The site on TonB, an energy transducer from Alteromonadales, poses a mixed chemical problem. A binder must satisfy the backbone hydrogen bonds of an exposed strand while accommodating hydrophobic and charged side chains that lie close together.

Target sequence: MKNVILITMLSLVLGACASSDTAQVVDEAPIKYKDLSLKDQRDLVKEYWVVEKRQEPKYPLAAAKKGLSGCVDLIVGINQDGKTSGYKVKNSYPKGVFDNHAAASLKKWKWSATEGNIDRTPVLTSIQLDFMVSGAKNAKEAKSKCGWDYKV

The starting minibinder, 72 residues long: QKVYIYAGARLPDDEINEEEDLAQIVEVDLDDFKNGIEHERIEKNGKRRAYVKYTDKNGKIKIVYSKKPFKK

All structures and binding changes here are computed predictions, not experimental observations. Each design is built on, and compared with, the best so far, called the working design. Residues belong to the binder unless identified as the target's.

## Design 1: V3N

Problem: Val3, in the first strand, packs against target Val133. Would V3N hurt the binder's grip?

Solution: Yes, predicted binding weakens, and the starting design stays. The variant cannot be placed reliably, but a polar amide is probably a poor partner for valine.

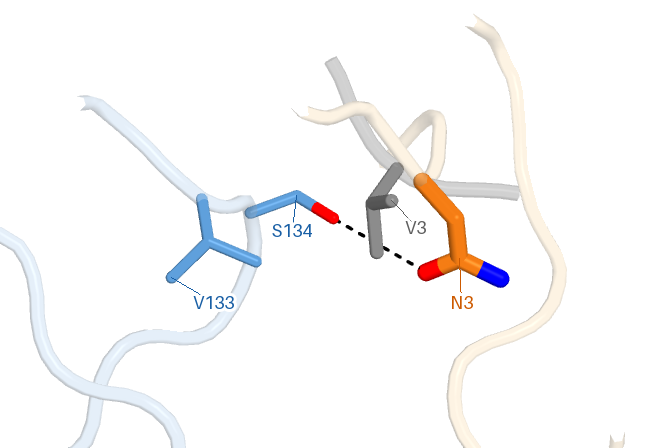
V3N near target Val133 and Ser134, with the old side chain gray, the new one orange and target residues blue. Here and below, any dashes link polar atoms that lie close in one sampled model; the discussion ignores those that don't recur across predictions.

## Design 2: I5M/D21L/F33I

Problem: First-strand Ile5 touches target Val133, helical Asp21 has no stable contact, and loop residue Phe33 meets target Tyr59, Ala64 and Val133. Does I5M/D21L/F33I improve or worsen binding?

Solution: It greatly improves predicted binding and becomes the working design. In a shifted pose, Met5 meets target Tyr59 and Val133, Leu21 target Met132 and Tyr150, and Ile33 target Leu61. The Ala9 backbone gains hydrogen bonds to target Arg54 and Glu56, while Arg10 loses some packing. Broader hydrophobic contact may explain the gain, though no single replacement can be credited.

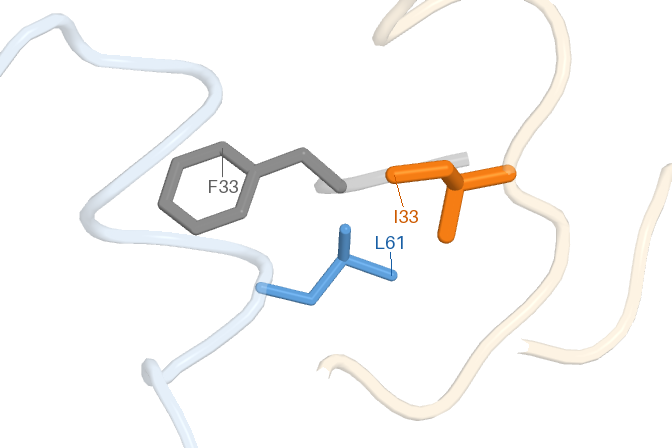
F33I beside target Leu61, with the old binder laid onto the new pose.

## Design 3: M5W/I37K/R41W

Problem: Met5 touches target Tyr59 and Val133, loop residue Ile37 rests on target Tyr59 and Leu61, and third-strand Arg41 forms a salt bridge with target Glu56. How would M5W/I37K/R41W change engagement?

Solution: Modelled engagement weakens sharply, leaving no dependable pose. Added bulk, charge on a hydrophobic patch, or both could be responsible.

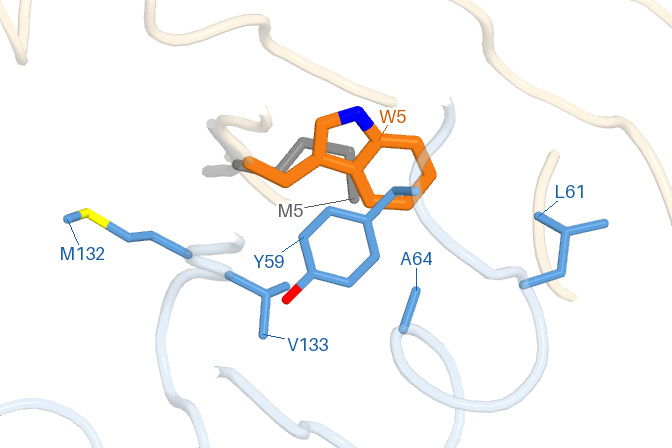
M5W among target Tyr59, Leu61, Ala64, Met132 and Val133.

## Design 4: K34D/H39R/E40Q

Problem: Loop residue Lys34 grazes target Leu61. In the third strand, His39 brushes target Glu56 and Pro57, and Glu40 hydrogen-bonds to target Gln55. What does K34D/H39R/E40Q do to the interaction?

Solution: It loosens the predicted interaction. All three new side chains make only glancing contact, and the hydrogen bond disappears. That loss may contribute, but its effect is not isolated.

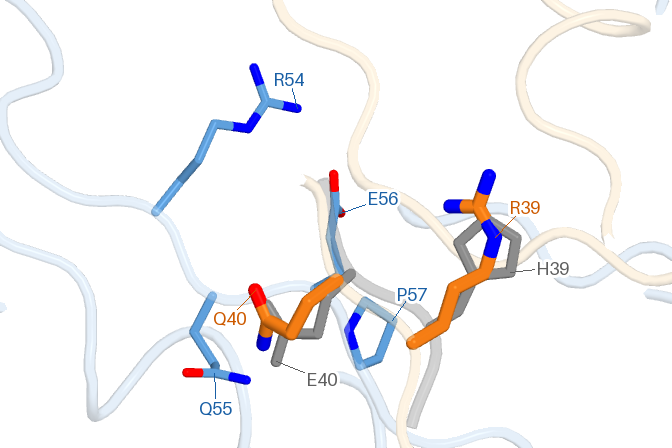
H39R/E40Q beside target Arg54, Gln55, Glu56 and Pro57.

## Design 5: I37V

Problem: Ile37 shares a backbone hydrogen bond with target Tyr59 and packs against it and target Leu61. Which way does I37V shift affinity?

Solution: Downward, the prediction says. Val37 keeps the bond and packing with target Tyr59 but loses target Leu61, probably because it is one carbon shorter.

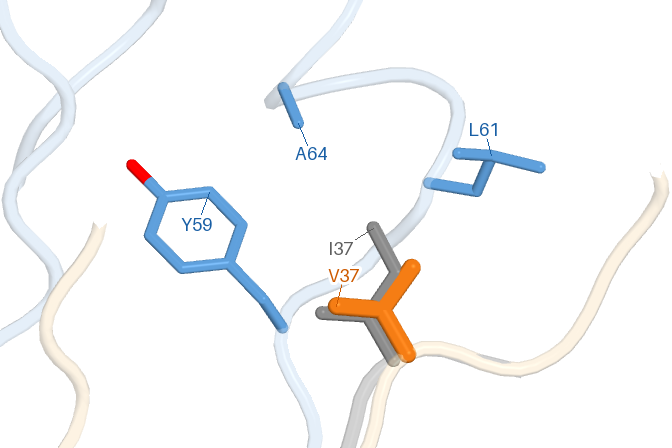
I37V near target Tyr59, Leu61 and Ala64.

## Design 6: K34L

Problem: Lys34 only skims target Leu61. Would K34L hurt the binder's grip?

Solution: Yes, predicted binding is far weaker, and no trustworthy pose emerges. The faint original contact does not explain so large a loss.

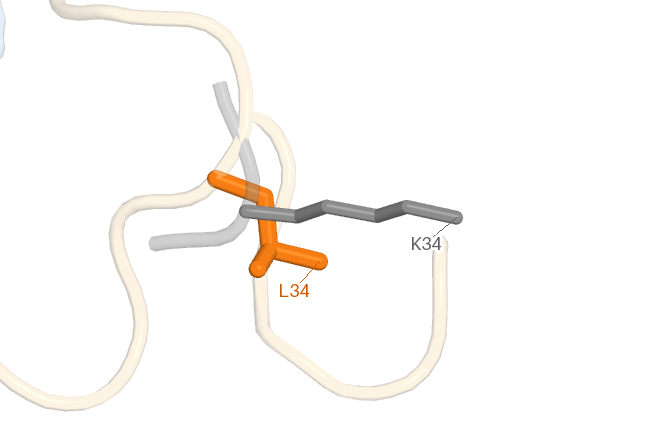
K34L, with no target residue close enough to draw.

## Design 7: M5F/A7N/G8D

Problem: Along the first strand, Met5 touches target Tyr59 and Val133, Ala7 meets target Pro57 and Phe131, and Gly8 pairs backbones with target Asp130. Does M5F/A7N/G8D improve or worsen binding?

Solution: It greatly worsens computed binding, and the pose is uncertain. Larger side chains may crowd the paired strands, and Asp8 could repel target Asp130.

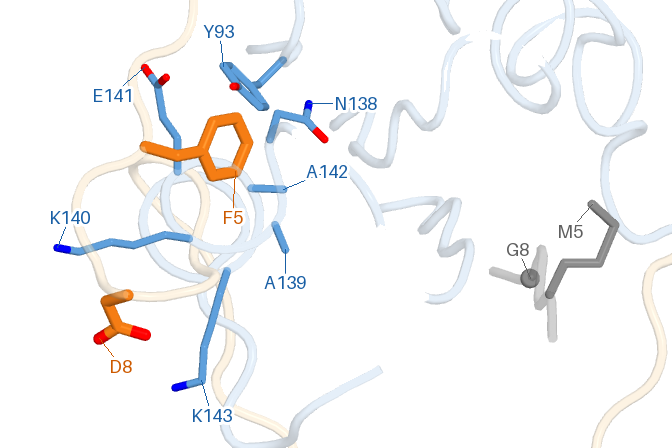
M5F/G8D laid onto the earlier design's pose, with target Tyr93 and Asn138 through Lys143.

## Design 8: E18K

Problem: Glu18, in the helix, lies against target Tyr150. How would E18K change engagement?

Solution: Predicted engagement falls steeply. Lys18 finds no lasting partner. Charge reversal may disturb how the helix sits, since the lost packing alone seems a thin explanation.

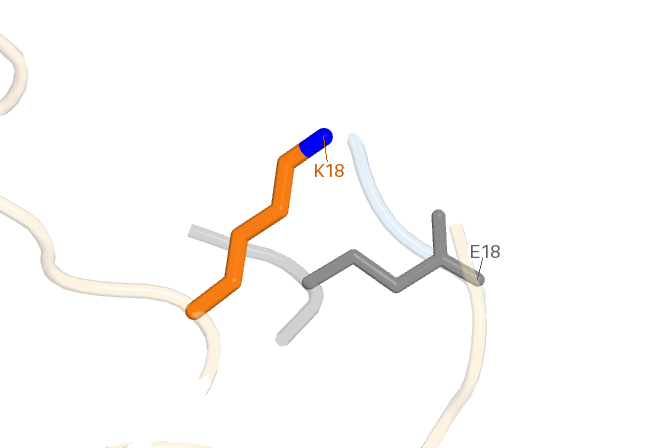
E18K, with the old binder laid onto the new pose and no target residue near enough to draw.

## Design 9: I37L

Problem: Ile37 packs against target Tyr59 and Leu61. What does I37L do to the interaction?

Solution: The modelled interaction loosens. Leu37 retains the backbone bond and packing with target Tyr59 but loses target Leu61. Because leucine and isoleucine are isomers, the position of the branch probably matters.

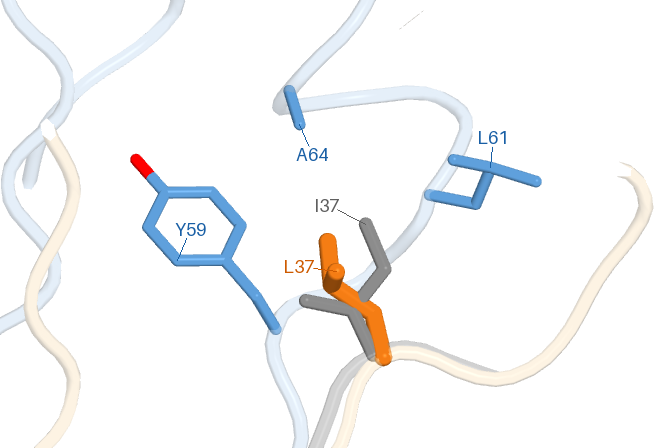
I37L near target Tyr59, Leu61 and Ala64.

## Design 10: V3H/A7T/R10I

Problem: Val3 touches target Val133, and Ala7 target Pro57 and Phe131. Arg10 pairs backbones with target Gln128, forms a salt bridge with target Asp130 and hydrogen-bonds to target Tyr150. Which way does V3H/A7T/R10I shift affinity?

Solution: Expected affinity drops a long way, with no reliable placement. Isoleucine cannot reproduce arginine's polar side-chain contacts, though either other replacement could also disrupt the strand.

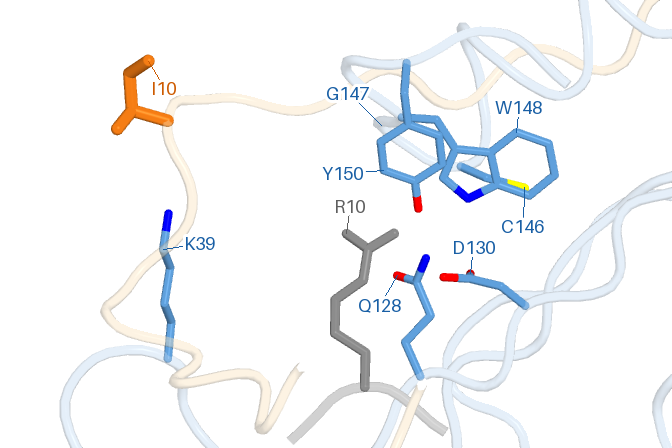
R10I laid onto the earlier design's pose, near target Gln128, Asp130, Trp148 and Tyr150.

## Design 11: G36D

Problem: Gly36 sits in a loop without a persistent target contact. Would G36D hurt the binder's grip?

Solution: No, predicted binding improves, and this becomes the working design. Asp36 packs against target Lys58, Pro60 and His101, and hydrogen-bonds to that histidine and the backbone of target Leu61. Its carboxylate, a good acceptor, apparently outweighs a lost salt bridge between Glu38 and target Lys58.

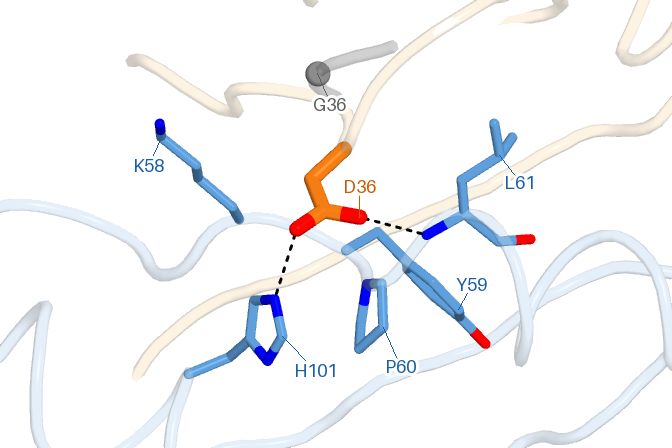
G36D among target Lys58, Tyr59, Pro60, Leu61 and His101.

## Design 12: N35D

Problem: Asn35, in the same loop, brushes target Leu61. Does N35D improve or worsen binding?

Solution: Neither; the prediction is about neutral, and Asn35 stays. Asp35 remains peripheral. Asp36 loses packing with target His101 and Arg41 its salt bridge to target Glu56, suggesting that neither contact is essential.

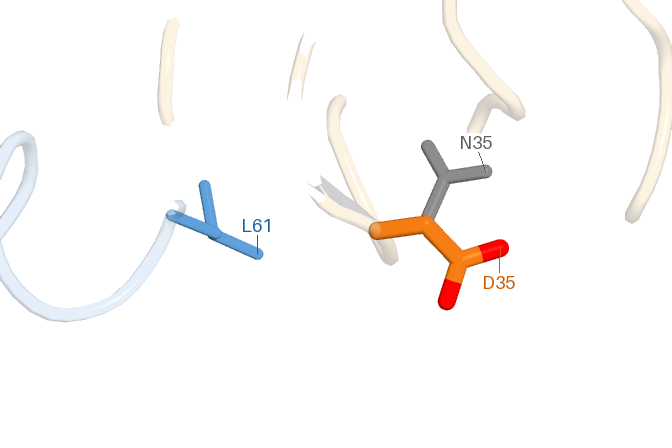
N35D beside target Leu61.

## Design 13: I25F

Problem: Loop residue Ile25 has no regular partner on the target. How would I25F change engagement?

Solution: It strengthens computed engagement and joins the working design. Phe25 reaches target Met132, plausibly because a broad aromatic ring packs well against methionine's polarizable side chain.

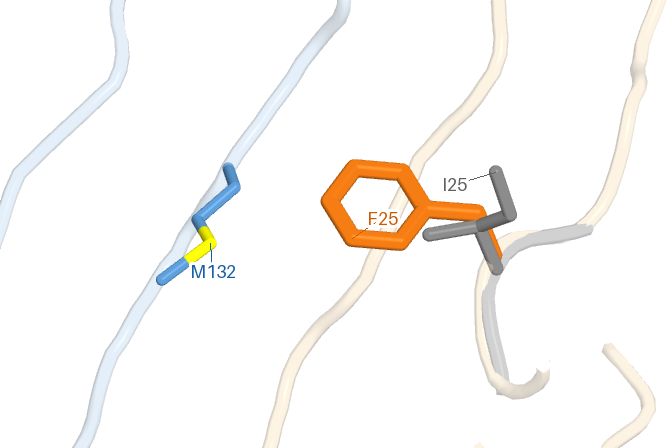
I25F beside target Met132.

## Design 14: R41H

Problem: Arg41 now packs against target Glu56. What does R41H do to the interaction?

Solution: Nothing notable; the predicted interaction holds, and Arg41 stays. His41 only grazes target Glu56, so this packing seems to contribute little.

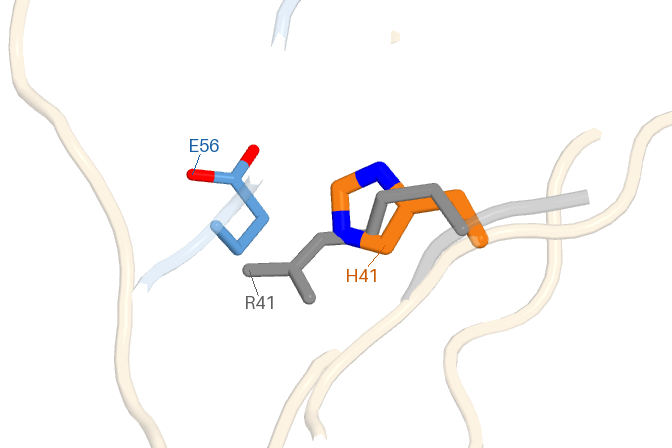
R41H beside target Glu56.

## Design 15: M5W

Problem: Met5 now rests against target Tyr59. Which way does M5W alone shift affinity?

Solution: Predicted affinity falls sharply. Yet Trp5 touches target Tyr59, Ala64 and Val133, and Glu38 regains its salt bridge to target Lys58. These contacts do not explain the loss; the rigid indole may fit less well than flexible methionine.

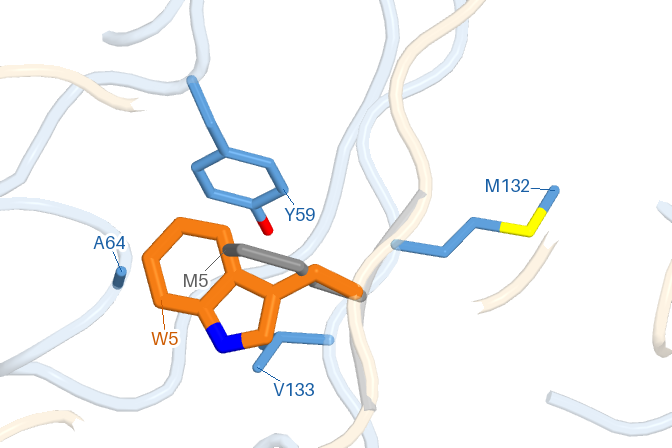
M5W among target Tyr59, Ala64, Met132 and Val133.

## Design 16: D36Y

Problem: Asp36 packs against target Lys58 and Pro60, and hydrogen-bonds to target His101 and the backbone of target Leu61. Would D36Y hurt the binder's grip?

Solution: Yes, modelled binding weakens. Tyr36 contacts target Lys58, Tyr59 and Leu61, but aspartate's hydrogen bonds vanish, and Ile37 loses its bond and packing with target Tyr59. The large ring seems to displace the loop, at a cost that new contacts with target Lys65 and Val133 elsewhere do not repay.

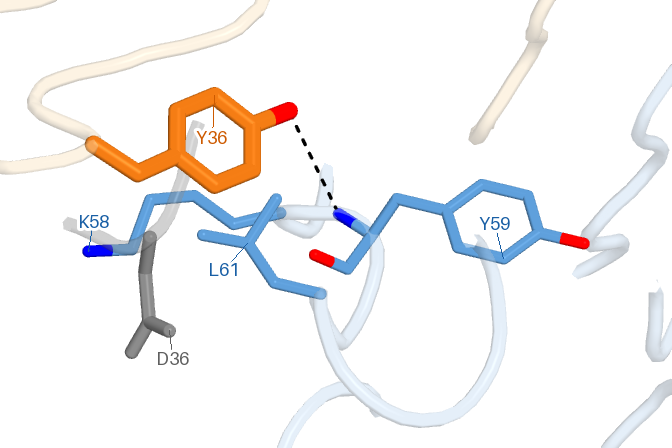
D36Y near target Lys58, Tyr59 and Leu61, with the old binder laid onto the new pose.

## Design 17: I37V

Problem: With Asp36 and Phe25 present, Ile37 still contacts target Tyr59 and Leu61. Does I37V improve or worsen binding here?

Solution: Neither; predicted binding is about the same, and Ile37 stays. Val37 keeps only the backbone bond to target Tyr59. The same replacement is costly in design 5, so Asp36 may now anchor the loop enough to make this packing less important.

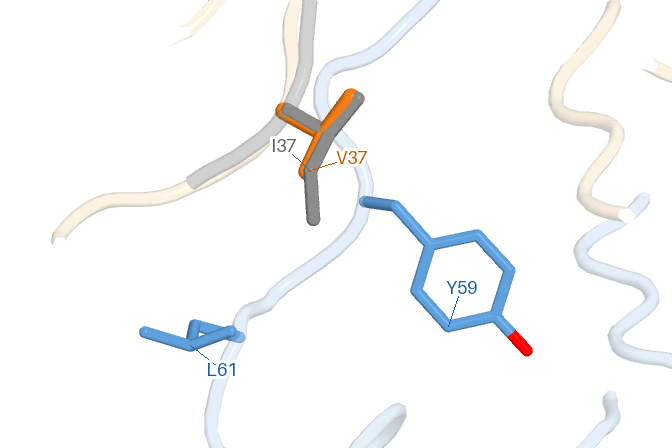
I37V beside target Tyr59 and Leu61.

## Design 18: Y6L/F25V/L30F

Problem: First-strand Tyr6 pairs backbones with target Met132, and both Tyr6 and Phe25 pack against that methionine. Loop residue Leu30 touches target Ala64. How would Y6L/F25V/L30F change engagement?

Solution: Predicted engagement weakens greatly. Leu6 makes only faint contacts, Val25 has no stable partner, and Val3 and Ile37 lose packing, although Phe30 adds target Val133. Removing the rings around target Met132 is a plausible cause, but the replacements cannot be separated.

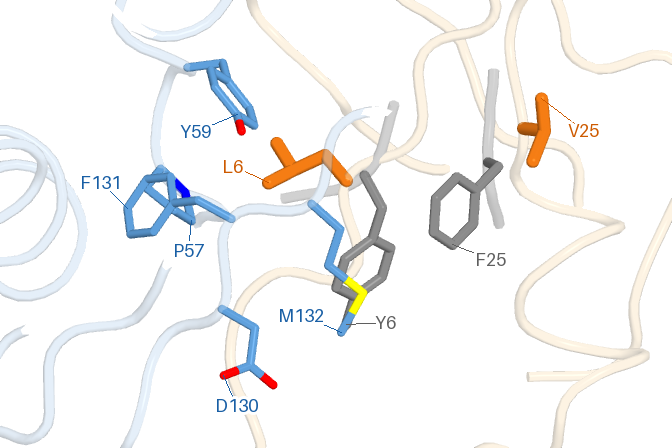
Y6L/F25V near target Pro57, Tyr59, Asp130, Phe131 and Met132.

## What the predictions favor

The best overall is design 13, which carries I5M/D21L/I25F/F33I/G36D. It is predicted to bind far better than the start, with a confidently modelled interface.

Its sequence: QKVYMYAGARLPDDEINEEELLAQFVEVDLDDIKNDIEHERIEKNGKRRAYVKYTDKNGKIKIVYSKKPFKK

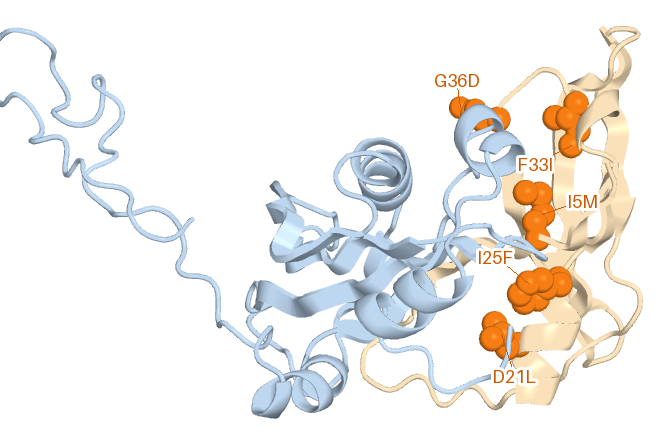
The whole final complex, with the target pale blue, the binder pale orange and side chains that differ from the start as orange spheres.

The predictions favor a first strand whose residues 4, 6, 8 and 10 pair backbones with target Ser134, Met132, Asp130 and Gln128. Along it they favor nonpolar Val3, flexible Met5, small residues at 7 and 8, and Arg10, although the evidence for the last three comes from combined replacements. Ala9 and Leu11 extend the nonpolar contact to target Trp109.

Around this strand, aromatic Tyr6 and Phe25 and aliphatic Leu21 cover target Met132, while Glu18 and Leu21 meet target Tyr150. The target's stretch from Lys58 to Leu61 is best served by a short hydrogen-bond acceptor at binder position 36, with isoleucines at 33 and 37. Positions 35 and 41 tolerate aspartate and histidine, respectively.

The predictions argue against asparagine at 3, tryptophan at 5, lysine at 18, leucine at 34 or 37, and tyrosine at 36. A larger side chain that touches more of this target does not necessarily fit it better.